Student: Which surface of the target does this binder cover?

Tutor: It lies across arginine-bearing strands, a leucine-containing loop and a neighbouring stretch of helix and loop on small ribosomal subunit protein eS24, from Candidatus Verstraetearchaeota. Every structure and binding effect we discuss is computed, not measured.

Student: The target sequence is: MSSEEYQISIVEDRFNPLLERREVKIEVVSKSTPKRDLLRKAVASSLKVPVECVYVRSCLSSFGTNISMCRVHVYKDPERGKKLEPKHVQLRNLSREERAQALSSQSASKSSEKK

The starting minibinder, of 86 residues, is: SDEAMEEVISVLRAYGSPDALELGQLMDNMVRREGASDYEFRRAKNLARKLIRELKSPKYREFRRYVMEGLYLIRDFERRWRRRNQ

Predicted complex (target, then binder):
Amino acid sequence: MSSEEYQISIVEDRFNPLLERREVKIEVVSKSTPKRDLLRKAVASSLKVPVECVYVRSCLSSFGTNISMCRVHVYKDPERGKKLEPKHVQLRNLSREERAQALSSQSASKSSEKK
Amino acid sequence: SDEAMEEVISVLRAYGSPDALELGQLMDNMVRREGASDYEFRRAKNLARKLIRELKSPKYREFRRYVMEGLYLIRDFERRWRRRNQ
């Protein structure tokens, strides 16, 4: 995968006891707009947590700069993240290949039509 | 917005009662499908109102506030959806 460097600075790191997760705000310096799946891995490495515990929720880039402000959720237990994060958020954090695999498996095993 | 809906969905799933889980699923479906049936809108609003009534204890104040926000978001979503589709 790309070796693009994301320079990550933690701006805020708060614990949410209702949802039992860290809510982290980071500043990311990069040559191009951060890709969610790559940023997810970079954040996990920076915080020394498993990738499956990390969800990138948003990134907002500043006009004409290499700086993005990103909101990230970090769960202690990866199963809790899968339980709590909405499905569409979970899918946005997967690589293109992982997302295609997840969607293919799901459509093969489920029908949601009822009449 | 979708972000606000997503936050409420997460809170409903953390609470985990059958009504909360059903409401969370209905809201997640609304976001994914960019719409809902008349029945789904009515059911979601009824579940939200039921939860709000049941959770008057100070112990659940924060959760109740999220459910109240959820009800507002559902009504706003429904209004915008009807304008686009009527």

The first round makes E6L and E7Y in binder helix 1. What do those glutamates touch, and what happens?

Tutor: E6 forms a salt bridge with target R57, rests against P86, H88 and V89, and hydrogen-bonds to H88. E7 pairs with target R21 but lies near the like-charged E23. With both replaced, predicted affinity falls. No reliable binding position emerges, so lost charge pairing is only a possible cause. The start remains the current lead.

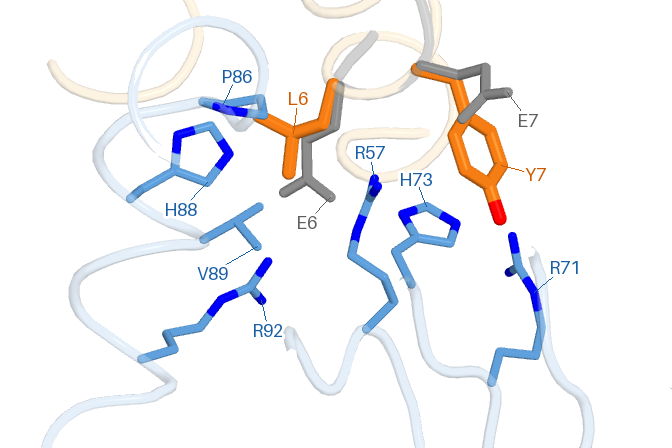
E6L and E7Y overlaid on the earlier pose near target R57, P86 and H88, with old side chains gray, new ones orange and target residues blue. The close-ups each come from a single predicted structure, whose polar contacts are dashed; the discussion ignores those that don't recur across predictions.

Student: What about S10T? The serine hydrogen-bonds to the backbone of target L84.

Tutor: The predicted effect is negative, and the binder's placement becomes uncertain. Threonine keeps a hydroxyl, but its extra methyl may fit poorly so close to the target backbone.

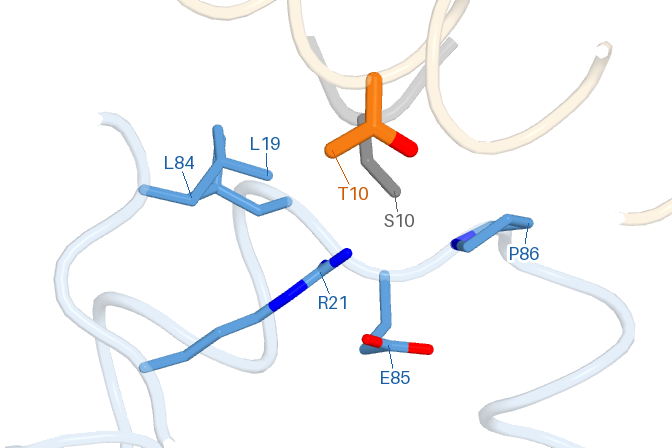
S10T beside target L19, R21 and L84.

Student: Binder R13 leans on target L84 and hydrogen-bonds to the E85 backbone. How does R13N fare?

Tutor: The modelled interface improves greatly, making this the current lead. N13 still touches L84 and hydrogen-bonds to the backbones of target K83 and L84, while binder D28 gains bonds to the K87 and H88 backbones. The short amide probably lets the binder settle more snugly against this stretch.

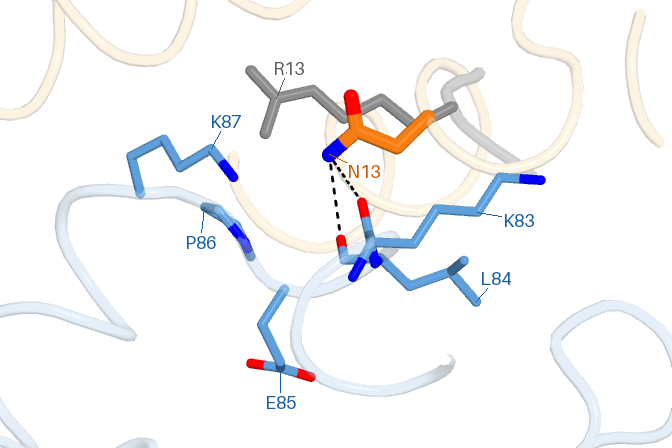
R13N beside target K83, L84 and E85.

Student: In binder helix 4, Y66 rests on target L18. What does Y66V do?

Tutor: It gives a poorer predicted binder. Valine only grazes L18 and is probably too short to cover the leucine as the ring does.

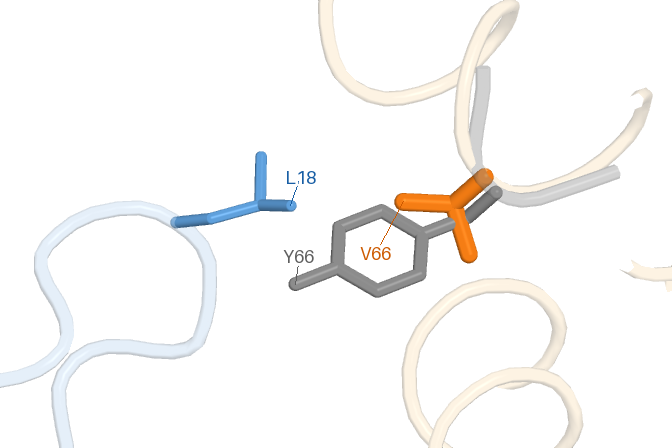
Y66V beside target L18.

Student: And E6K? In the current lead, E6 pairs with both target R57 and R92.

Tutor: Predicted affinity falls sharply. There is no dependable pose to inspect, but a long, positive side chain would plausibly be repelled by those arginines.

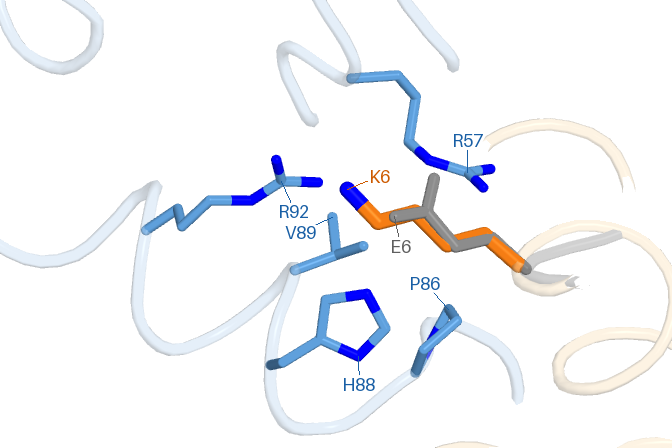
E6K overlaid on the earlier pose near target R57, H88 and R92.

Student: Next come E3D and D28H together. Where do they sit?

Tutor: E3, in helix 1, hydrogen-bonds to target S58. D28, in helix 2, touches target H88 and bonds to its side chain and to the K87 and H88 backbones. The pair is expected to reduce affinity greatly, and the binding arrangement is unresolved. Histidine may be unable to reproduce aspartate's hydrogen bonds, though this round cannot separate the substitutions.

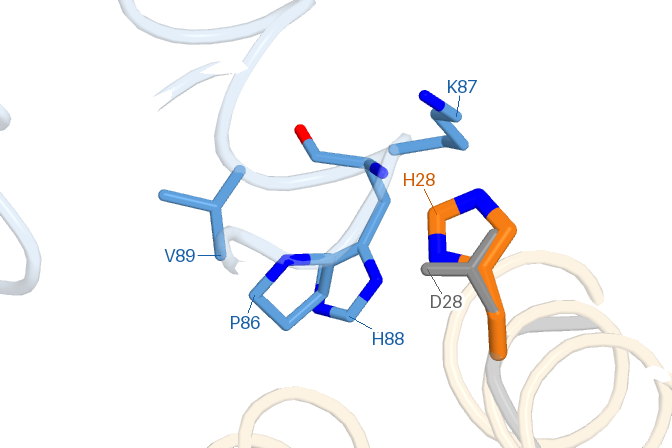
D28H overlaid on the earlier pose near target P86, K87 and H88.

Student: What of E6Y with V11R? E6 has its two arginine partners, and V11 contacts target L19.

Tutor: The modelled interface deteriorates badly, leaving no trustworthy placement. Tyrosine might crowd its site, and arginine would bring charge to a hydrophobic contact. Either could be responsible.

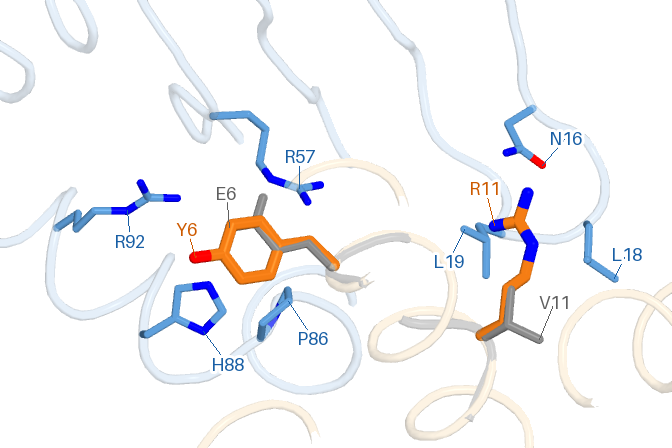
E6Y and V11R overlaid on the earlier pose near target L18, L19, R57 and H88.

Student: How about E3Q with S10R? E3 bonds to target S58, and S10 now bonds to R21 as well as the L84 backbone.

Tutor: This is a much poorer predicted binder, again without a settled pose. Arginine at position 10 could be both too large and repelled by target R21, but E3Q may contribute.

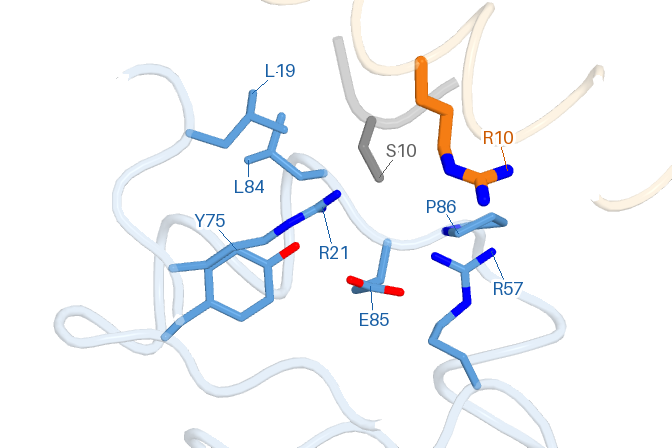
S10R near target L19, R21 and L84.

Student: In the current lead, E7 sits near target E23 and has no salt bridge. What does E7D do?

Tutor: Predicted affinity rises, and D7 joins N13 in the current lead. The aspartate forms salt bridges with target R21 and R57. Being one methylene shorter seems to put the same charge in a better place.

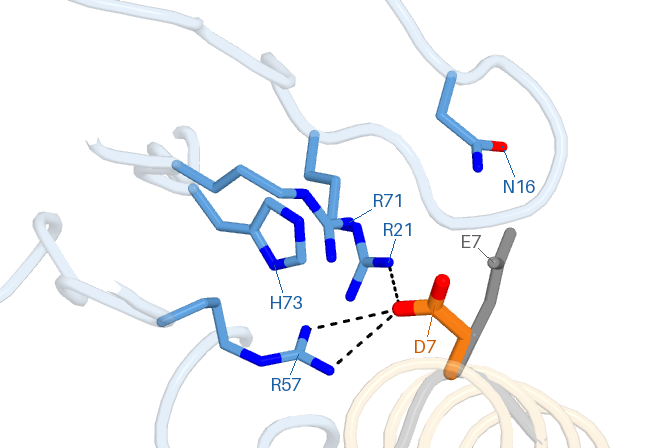
E7D near target R21, R57 and R71.

Student: Binder D28 touches and hydrogen-bonds to target H88 here. What happens with D28L?

Tutor: The predicted effect is strongly negative, and the binder cannot be placed with confidence. Leucine has a similar branched shape but no side-chain oxygens, which suggests that this site depends on hydrogen bonding.

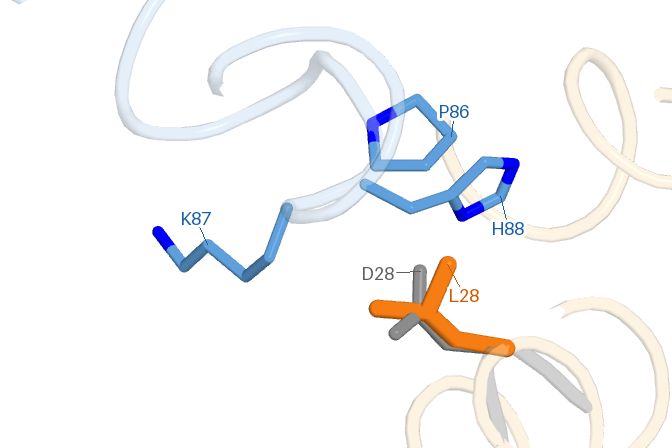
D28L overlaid on the earlier pose near target P86, K87 and H88.

Student: And D7Q with D28G, changing the partner of target R21 and R57 along with that H88 contact?

Tutor: Predicted affinity falls steeply. Q7 keeps a hydrogen bond to R21 but neither salt bridge, and G28 hardly reaches H88. Both lost carboxylates probably matter, in unknown proportions.

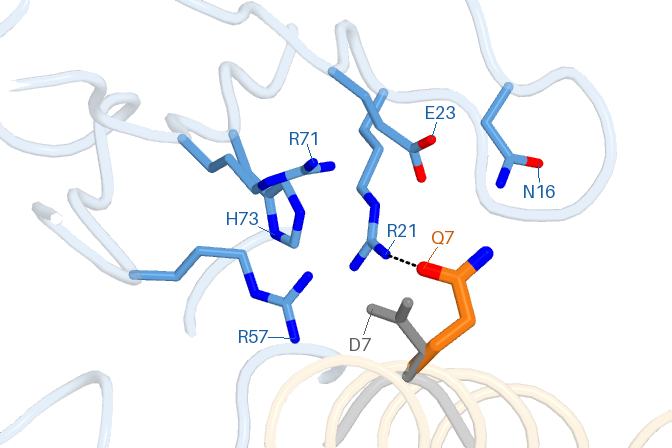
D7Q near target R21, E23 and R57.

Student: What does E3N do, given E3's hydrogen bond to target S58?

Tutor: Predicted affinity is essentially unchanged, so the current lead stays. N3 merely brushes target R57 and R71, suggesting that the S58 bond is dispensable.

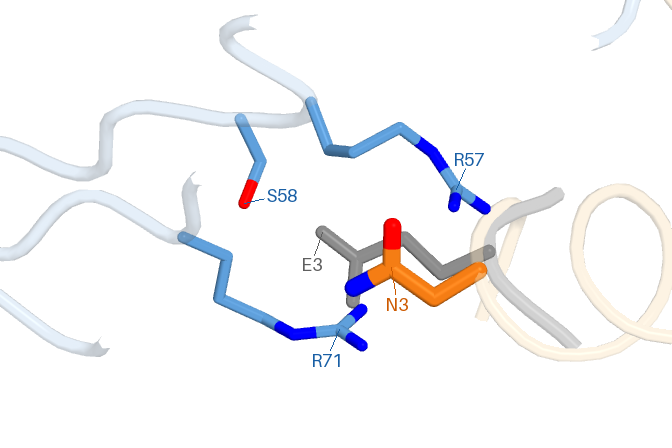
E3N beside target R57, S58 and R71.

Student: Back at the tyrosine against target L18, how does Y66Q fare?

Tutor: The modelled interface deteriorates. Glutamine, like valine, makes scant contact with L18. Neither seems to replace the broad packing surface of the aromatic ring.

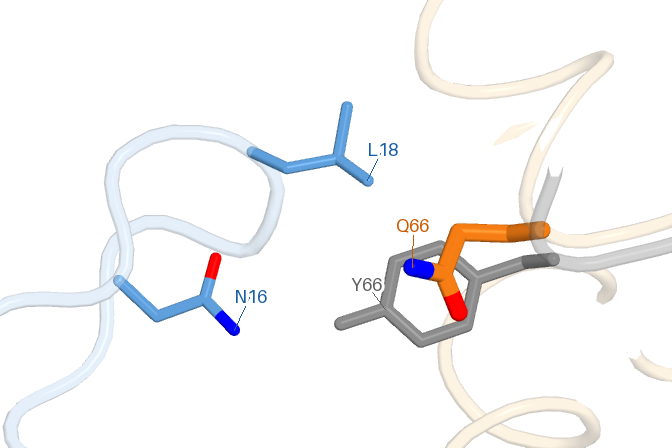
Y66Q beside target N16 and L18.

Student: Then E6R with D7V? E6 pairs with target R57 and R92, and D7 with R21 and R57.

Tutor: Together they are expected to reduce affinity. The binder adopts a different pose, where R6 has no lasting target contact and V7 lies against target L18 and L19. Losing both acids may remove what aligns helix 1 with the arginines.

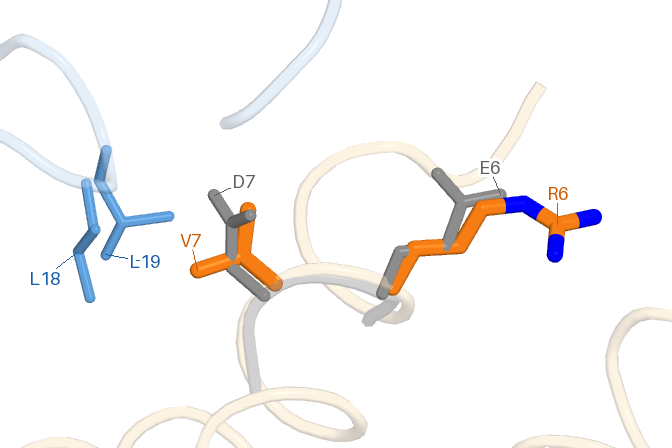
E6R and D7V near target L18 and L19, with the old binder overlaid on the new pose.

Student: What about E3D alone, again replacing the glutamate bonded to target S58?

Tutor: The predicted effect is about neutral, and it is not carried forward. D3 has a backbone hydrogen bond with target R57 and a salt bridge with R71, apparently an even trade. This points toward D28H as the trouble in the earlier pair, although position 7 differs between the two backgrounds.

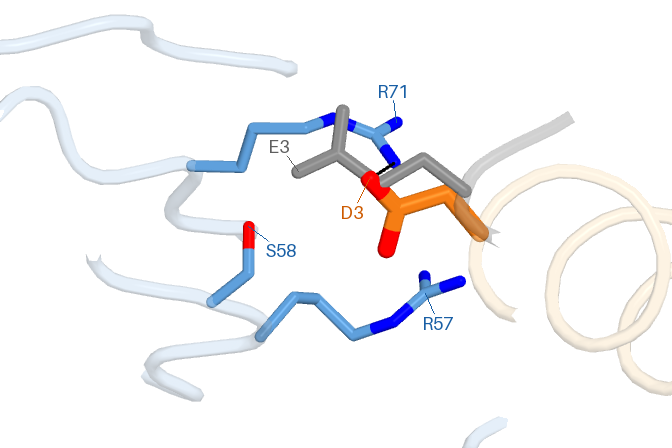
E3D beside target R57, S58 and R71.

Student: Next is E6A with R32M. Besides its salt bridges, E6 contacts target P86, H88 and V89, while R32 in binder helix 2 has no consistent target partner. What results?

Tutor: A better predicted binder, and both substitutions enter the current lead. A6 only skims its target neighbours, while M32 settles against H88. Binder E3 gains a salt bridge with target R57, and D28 shifts its packing from H88 to P86. The methionine contact, reduced crowding at position 6, or both could explain it, since neither substitution is tested alone.

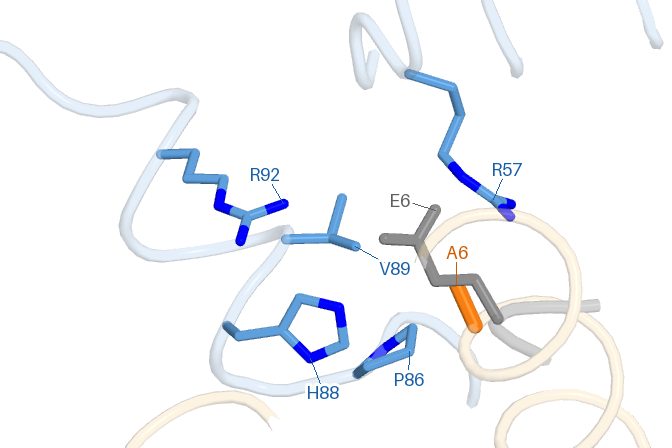
E6A near target R57, P86, H88 and V89.

Student: And A6F with I9M? A6 has those light contacts, and I9 rests on target P86.

Tutor: The modelled interface deteriorates severely. F6 lies against target R57, P86, H88 and V89, and M9 still meets P86. However, binder D28 loses its packing against P86 and K87 and its bond to the K87 backbone. The new side chains may wedge helix 2 away, though their separate effects are unknown.

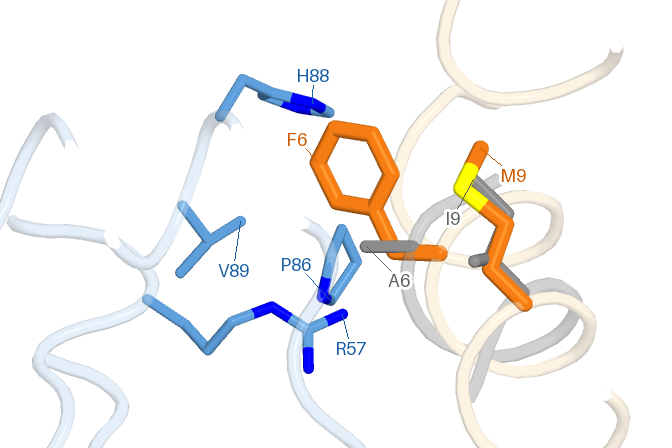
A6F and I9M near target R57, P86, H88 and V89.

Student: Which design ranks highest overall?

Tutor: The one carrying E6A, E7D, R13N and R32M. It is a far better predicted binder than the start, with a confidently modelled interface.

Its sequence is: SDEAMADVISVLNAYGSPDALELGQLMDNMVMREGASDYEFRRAKNLARKLIRELKSPKYREFRRYVMEGLYLIRDFERRWRRRNQ

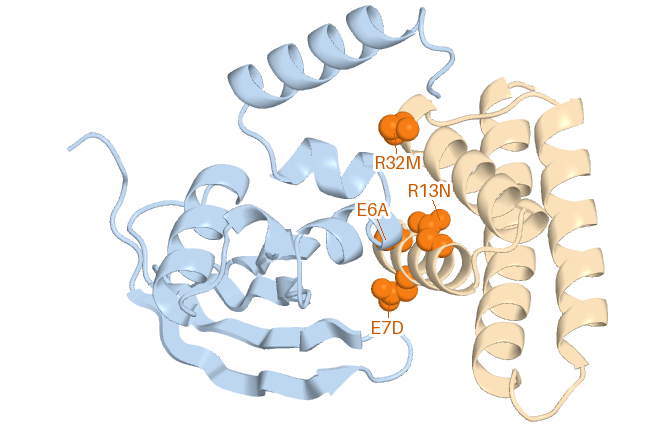
The final complex, with the target pale blue, the binder pale orange and side chains that differ from the start as orange spheres.

Student: So what does this target want from a binder?

Tutor: The predictions favor short, well-placed polar side chains on the binder: aspartate at 7 for target R21 and R57, serine at 10 for the L84 backbone, asparagine at 13 for the K83 and L84 backbones, and aspartate at 28 for K87 and H88. R13N brings the largest predicted gain.

Around these they favor nonpolar packing, most clearly from binder Y66 on target L18. Binder V11 meets target L19, I9 meets P86, A14 meets L84, and V31 and M32 meet H88, though none of these contacts is tested alone. Binder position 3 tolerates glutamate, aspartate or asparagine, and position 6 suits glutamate or, alongside M32, alanine.

The predictions argue against lysine at 6, threonine at 10, leucine at 28, and valine or glutamine at 66. Paired substitutions also caution, less directly, against bulky residues at 6 and losing the negative charge at 7.